The target, a DUF2158 domain-containing protein from Acinetobacter, offers a site built from β-strands, where aromatic and aliphatic side chains lie among polar and acidic ones. A binder has to cover the oily groups without stranding the polar ones away from water. Here the binder is a nanobody, with a framework and three loops, CDR1 to CDR3.

Target sequence: MGIQAEVSFQPGDVVKLKSGGVKMTVSHQTSADSYFCVWFNKNDDLQSTTVKVNVLEACKEPERSQAAPLKTQHSW

Starting nanobody: QVQLVESGGGLVQAGGTLKLSCAASGSGFDLNVAAWYRQAPGKQRELVASILSYDDINYADSVKGRFTISKDNAENTLYLRMNSLKPEDTAVYYCKALRPSRGGGDFYWGQGTQVTVSS

The two are predicted to dock like this:
């Protein structure tokens, strides 16, 4: 028996295409193997796409180089 | 009917406070993905504050520390509390939110509410 971690995502996860591209935030699951993902483009326009899980990978967090993580300061 | 309706705008003196509301009517809105934009006369619409998840809230640099985006799921309403208002905050404010569906989702805009800050 092989141990294969089934790739799945939760709302709020940050992902990108395995082929590269923009970082996206997972909004919700649209089917058994697909997710609706959202992001802001360079012009601050809200964008979206539905993608299959097998073309997505989780984004690694940057190392802890941020001196003042703004989100933490504004999330209450 | 499916729509977003902003309210709470008005005339306020500099240093004042306003709380904008964006009421989502119709089924399907859950406000998990939403934003406030504003457009001042002669300027392009700009992003002011956003929610992309319950832990992913962001603000434009020009409003950080003064504005707070929030939502009330029971009232199906998005809010923008604006403190320490400046004349530069004068604009029409728009909300935008996702309406999820099984195959994806659609974004909706409200009609806007005017905020005018006098010095």
């Amino acid at each position: 028996m092989g141990i294969q971690a089934e790739v799945s995502f939760q709302p709020g996860d940050v992902v990108k295409l395995k082929s590269g591209g923009v970082k996206m935030t997972v909004s919700h699951q649209t089917s058994a193997d697909s997710y609706f993902c959202v992001w802001f483009n360079k012009n601050d326009d809200l964008q979206s796409t539905t993608v299959k899980v097998n073309v997505l990978e989780a984004c690694k967090e940057p190392e802890r180089s941020q001196a003042a993580p703004l989100k933490t300061q504004h999330s209450w | 009917q499916v729509q977003l309706v902003e309210s709470g705008g008005g005339l306020v003196q500099a240093g004042g406070t306003l709380k904008l509301s964006c009421a989502a009517s119709g089924s399907g809105f859950d406000l998990n993905v939403a934003a406030w934009y504003r457009q001042a006369p002669g300027k392009q619409r700009e992003l002011v504050a956003s929610i992309l998840s319950y832990d992913d809230i962001n603000y434009a640099d020009s409003v950080k520390g003064r504005f707070t985006i929030s939502k009330d799921n029971a009232e199906n309403t998005l809010y923008l509390r604006m403190n320490s208002l400046k004349p530069e905050d004068t604009a029409v404010y728009y909300c935008k939110a996702l309406r999820p569906s099984r195959g994806g989702g659609d974004f909706y805009w409200g009609q806007g509410t005017q905020v005018t800050v006098s010095s």

Residues are numbered sequentially along each chain, not by an antibody scheme. Every structure and every change in binding is a computed prediction, not a measurement. The starting design is the first running best.

## Variant 1

Binder Leu98 and Pro100, in CDR3, rest on target Phe36 and His28 respectively. Do L98W and P100Q make the binder stick better?

No, predicted binding is far worse, and no reliable pose emerges. Tryptophan may crowd the interface, or the loop may miss proline's rigidity.

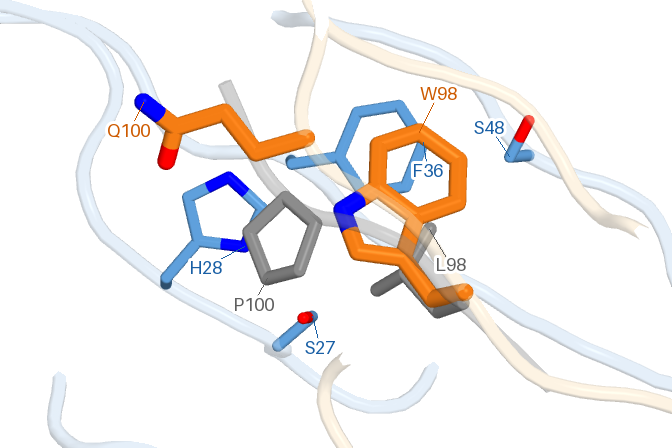
L98W and P100Q laid onto the earlier pose near target His28 and Phe36, with old side chains gray, new ones orange and target residues blue. The close-ups each come from a single predicted structure, whose polar contacts are dashed; a bond that most other predictions lack is treated as absent in the text.

## Variant 2

In CDR3, the backbone of Gly104 hydrogen-bonds to target His28, and Gly105 grazes target Phe36. Would G104Y with G105L give a stronger or weaker binder?

Much weaker, by prediction, with no dependable placement on the target. Glycine permits tight turns and close approaches that bulky residues may prevent.

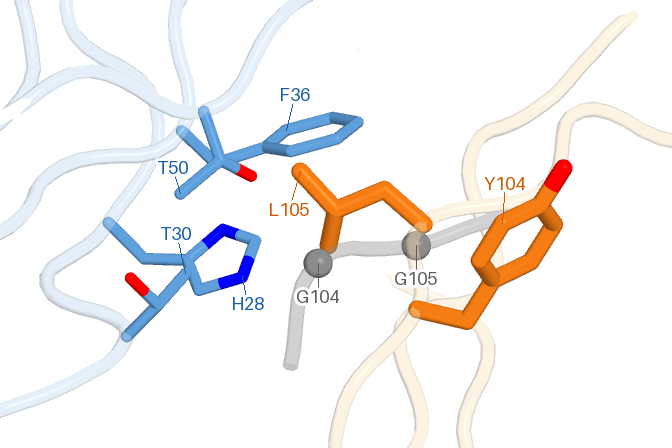
G104Y and G105L laid onto the earlier pose, near target His28 and Phe36.

## Variant 3

Asp55 in CDR2 has no lasting target contact, and Ser101 in CDR3 only brushes target His28. How does a variant with D55F and S101Y fare?

It is predicted to fare better and becomes the running best. The backbone of Tyr101 hydrogen-bonds to His28, while Phe55 remains without a stable contact. The new bond may explain the gain, though neither substitution is tested alone.

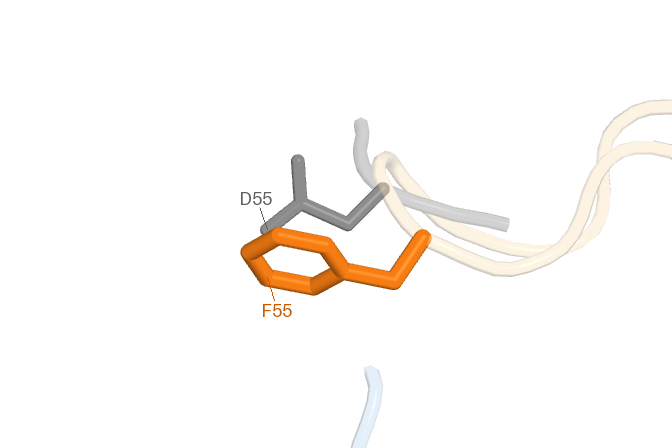
D55F, with no target residue close enough to be drawn.

## Variant 4

Asp30 in CDR1 skims target Ser27, while Leu98 lies against target Phe36. What is the impact of D30Q with L98Q?

Strongly negative, most likely, and the modelled pose is uncertain. A polar amide is plausibly a poor replacement for leucine against an aromatic ring, though the change at 30 may also matter.

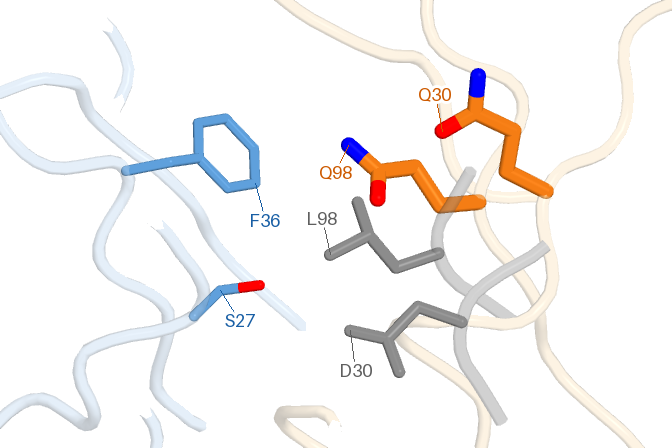
L98Q and D30Q beside target Ser27 and Phe36.

## Variant 5

Tyr101 bonds through its backbone to target His28, and Phe107 in CDR3 covers target Leu46 and Ser48. Would Y101N with F107Q be a step backward?

Yes, predicted binding worsens sharply. The pose shifts, Asn101 holds no lasting contact, and binder Lys96 leaves Leu46. Gln107 still touches Leu46 and hydrogen-bonds to its backbone, which apparently cannot offset the losses.

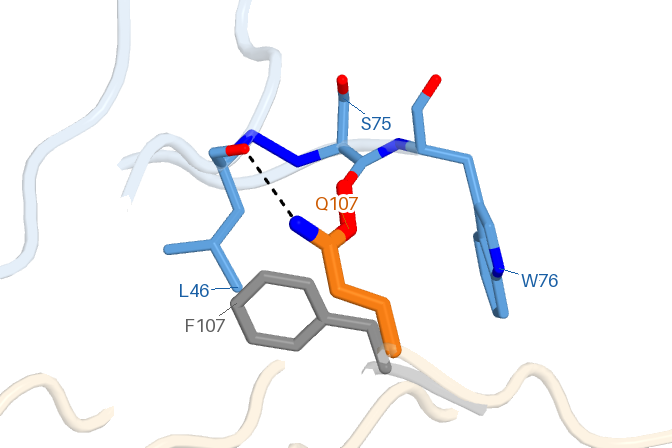
F107Q near target Leu46, Ser75 and Trp76, with the old binder laid onto the new pose.

## Variant 6

Val33 in CDR1 sits on target Val38, and Pro100 on target His28. Do V33I and P100R tighten the binder's hold?

Yes, predicted binding improves, and this becomes the running best, keeping Phe55 and Tyr101. In a shifted pose, Ile33 reaches target Ser27 as well as Val38, Arg100 both packs against His28 and hydrogen-bonds to it, and binder Phe107 gains contact with Val38. Fuller packing and the added bond may both contribute.

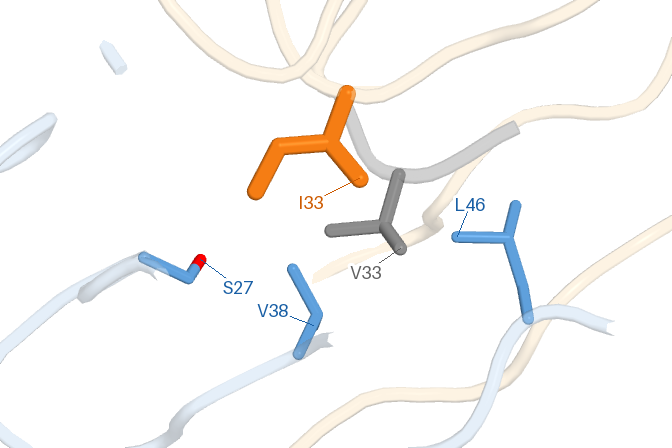
V33I beside target Ser27, Val38 and Leu46.

## Variant 7

Phe55 has no regular partner, whereas Phe107 now spans target Val38, Leu46, Gln47 and Ser48. Would F55I with F107R bind more strongly or more weakly?

Far more weakly, according to the prediction, which finds no convincing pose. Replacing a ring with a charge on this partly oily patch is the likelier cause.

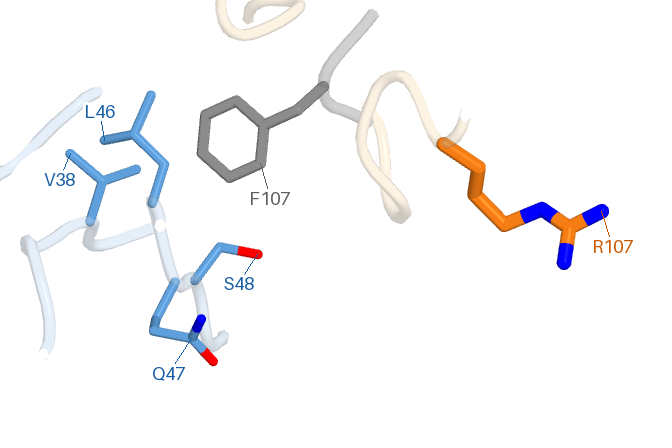
F107R laid onto the earlier pose, near target Val38, Leu46, Gln47 and Ser48.

## Variant 8

Lys96 in CDR3 leans on target Leu46, and Arg100 hydrogen-bonds to target His28. How does K96F with R100F compare with the running best?

It fares far worse in the prediction. Both phenylalanines touch the same partners, but the hydrogen bond is gone, the pose moves, and Phe107 loses target Val38 and Gln47. Added hydrophobic surface seems no substitute for the earlier fit.

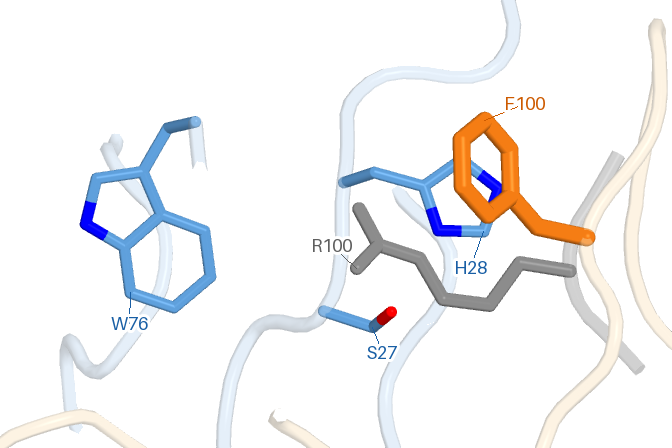
R100F near target Ser27, His28 and Trp76.

## Variant 9

Ser50 in CDR2 lies against target Phe40, and the Gly104 backbone bonds to target His28. How would S50V with G104T affect binding?

The expected effect is heavily negative, and no trustworthy pose remains. Both substitutions introduce β-branched side chains where there may be room only for small residues.

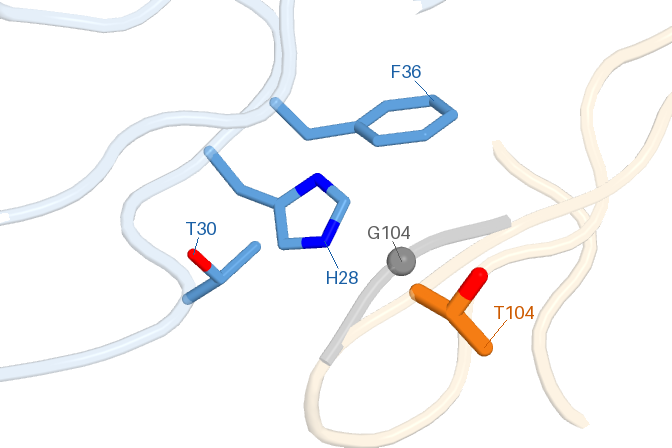
G104T laid onto the earlier pose, near target His28, Thr30 and Phe36.

## Variant 10

Asp30 and Gly105 make only glancing contact, with target Ser27 and Phe36 respectively. Would D30A with G105L set the binder back?

Yes, a long way by prediction, leaving its placement unclear. Such faint contacts explain little; either residue may instead help shape its loop.

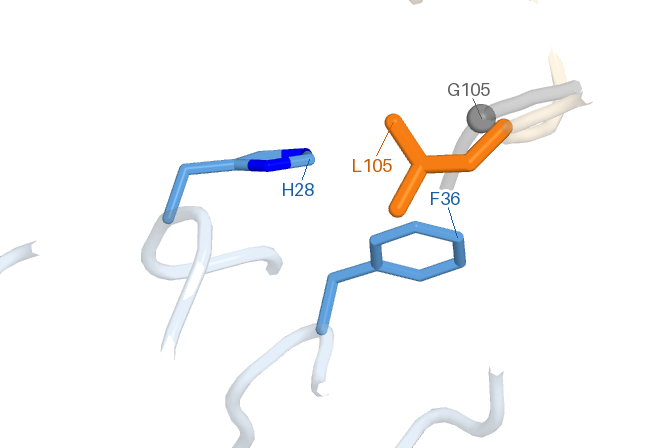
G105L laid onto the earlier pose, near target His28 and Phe36.

## Variant 11

In CDR2, Tyr54 has no persistent contact and Asp56 just reaches target Thr25. Do Y54E and D56N help the binder stick?

No, predicted binding stays roughly where it was, and the running best stands. The pose shifts, but Glu54 finds no stable partner and Asn56 only grazes Thr25. These positions probably lie at the margin of the interface.

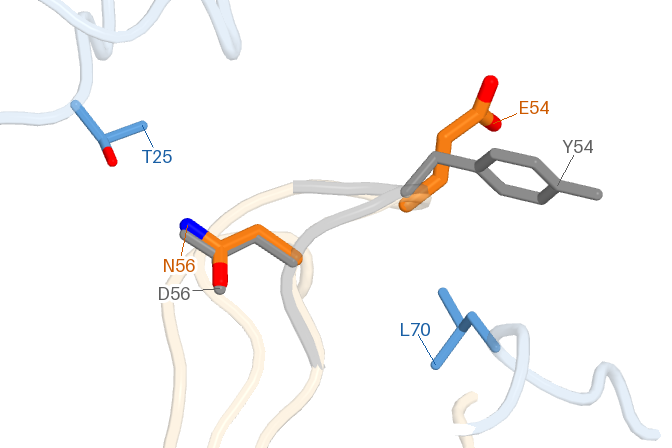
D56N and Y54E with target Thr25 and Leu70, the old binder laid onto the new pose.

## Variant 12

Lys96 rests on target Leu46, and Leu98 on target Phe36. Is the binder stronger or weaker with K96E and L98Q?

It is computed to be much weaker and lacks a credible pose. Reversing a charge and swapping leucine for an amide may both disturb packing on these hydrophobic partners.

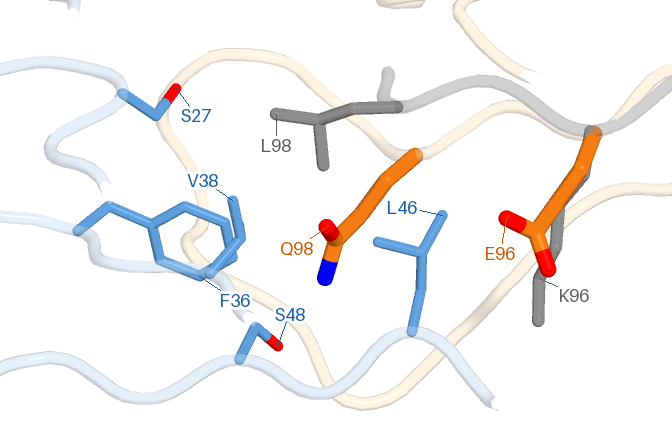
L98Q and K96E laid onto the earlier pose, near target Phe36, Val38 and Leu46.

## Variant 13

Leu98 meets target Phe36, while Arg100 packs and hydrogen-bonds at target His28. How does L98Y with R100N fare?

Far worse, the prediction says, with no well-defined pose. Tyrosine may be too large for leucine's place, and asparagine too short to do arginine's job.

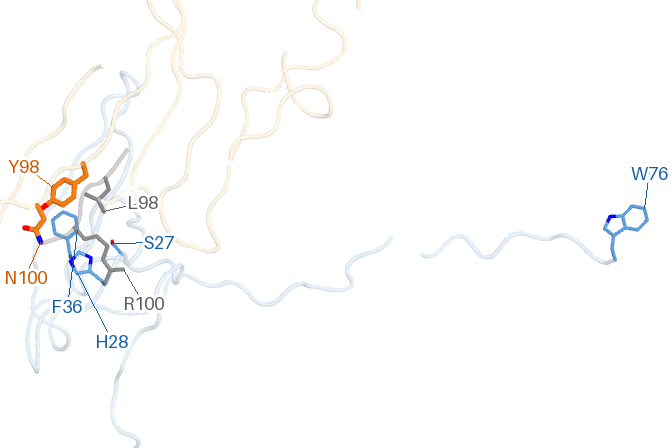
L98Y and R100N near target Ser27, His28 and Phe36.

## Variant 14

Leu98 presses on target Phe36, which Gly105 touches lightly. What effect do L98V and G105A have?

A large negative one, most likely; the modelled complex is again unreliable. Although both changes are modest, valine may fall short of the ring, or alanine may hinder the loop's turn.

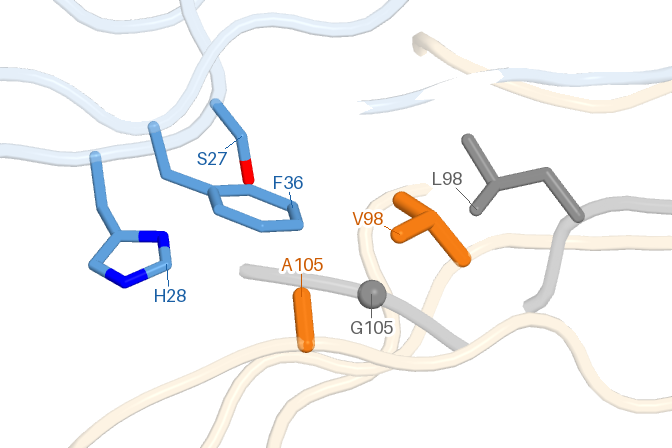
L98V and G105A near target His28 and Phe36.

## Variant 15

Ile33 contacts target Ser27 and Val38, and Asp56 brushes target Thr25. Would I33V with D56N be a step backward?

Yes, predicted binding worsens. Asn56 gains a hydrogen bond to Thr25, but the pose shifts, Val33 loses Ser27, and Arg100 loses its bond to target His28. Since D56N appears in the neutral variant 11, shortening Ile33 is the more probable cause.

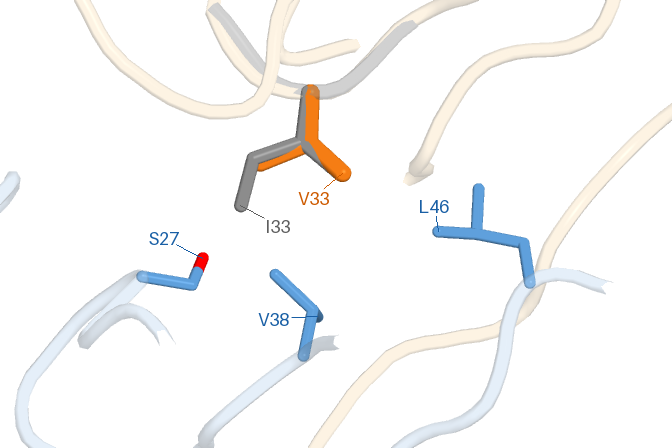
I33V near target Ser27, Val38 and Leu46, with the old binder laid onto the new pose.

## Variant 16

Ser53 in CDR2 sits against target Gly12, and Phe107 covers target Val38, Leu46, Gln47 and Ser48. Do S53N and F107Y improve the grip?

No, predicted binding falls steeply. Asn53 stays on Gly12 and Tyr107 hydrogen-bonds to the Gln47 backbone, but Tyr107 is off Val38 and the shifted pose breaks the bond from Arg100 to target His28. The new hydroxyl may be satisfied at the expense of the wider fit.

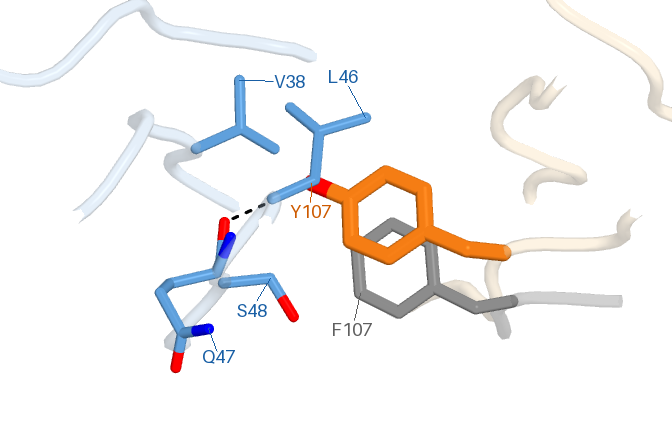
F107Y beside target Val38, Leu46, Gln47 and Ser48.

## Variant 17

Tyr101 by now only grazes target His28, while Phe107 lies across target Val38, Leu46, Gln47 and Ser48. Would Y101P with F107T strengthen or weaken binding?

Weaken it greatly, by prediction, with no secure pose. Threonine probably covers too little of the patch, and proline may distort CDR3.

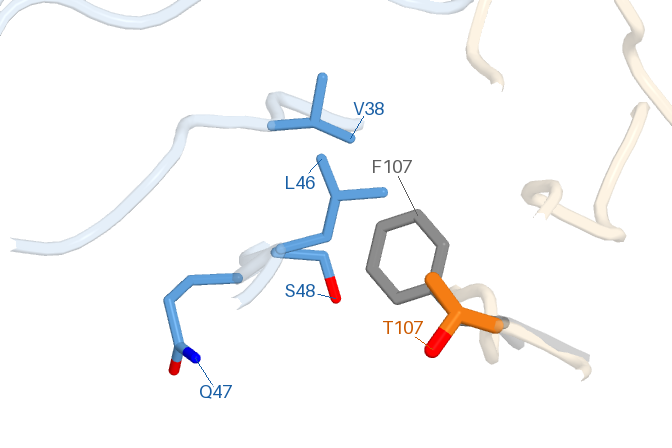
F107T laid onto the earlier pose, near target Val38, Leu46, Gln47 and Ser48.

## Variant 18

Asp30 skims target Ser27, and Leu52 in CDR2 bridges target Thr25 and Phe40. How does D30V with L52I fare against the running best?

It is predicted to fare far worse, and its pose is unresolved. Isoleucine branches nearer the backbone and may fit poorly, but every variant replacing Asp30 also loses heavily, so the cause stays open.

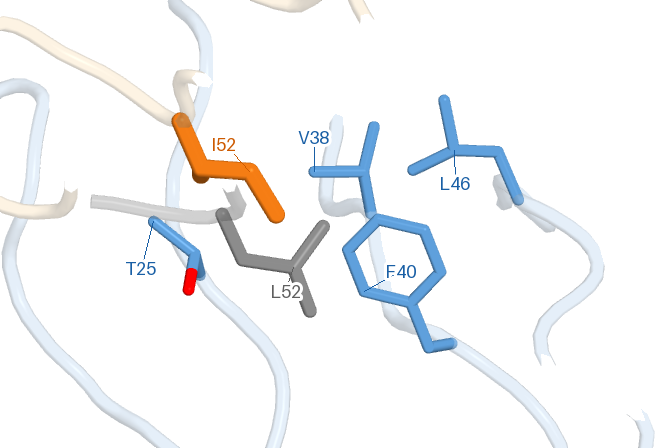
L52I near target Thr25, Val38 and Phe40.

## What the predictions favor

The overall best is variant 6, carrying V33I, D55F, P100R and S101Y. Its predicted binding is far better than the start's, with moderate confidence in the modelled interface.

Final nanobody: QVQLVESGGGLVQAGGTLKLSCAASGSGFDLNIAAWYRQAPGKQRELVASILSYFDINYADSVKGRFTISKDNAENTLYLRMNSLKPEDTAVYYCKALRRYRGGGDFYWGQGTQVTVSS

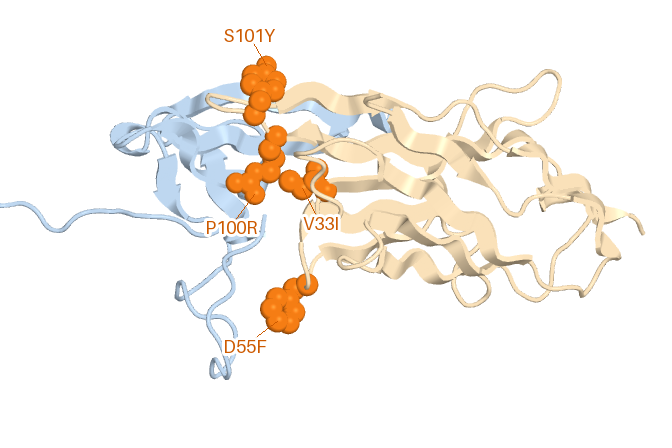
The final complex, with the target pale blue, the binder pale orange and the side chains that differ from the start as orange spheres.

Because substitutions come in pairs, each preference is an inference. The predictions favor close-fitting hydrophobic cover from the binder: Ile33 and Phe107 on target Val38, Phe107 also along target Leu46 to Ser48, Leu98 on target Phe36, and Leu52 with the small Ser50 on target Phe40. Binder Lys96 adds packing on target Leu46. Framework Leu47, against target Phe40, and Tyr37, bonded to the target Asp44 backbone, are present in both the starting and final interfaces but go untested.

At target His28, the predictions favor hydrogen bonds from a long polar side chain, binder Arg100, and from the backbone of binder Gly104. Binder positions 54 and 56 appear more tolerant. The changes to avoid are side chains at glycines 104 and 105, replacements for Leu98, Phe107 or possibly Asp30, and new hydrogen bonds that come at the cost of existing packing.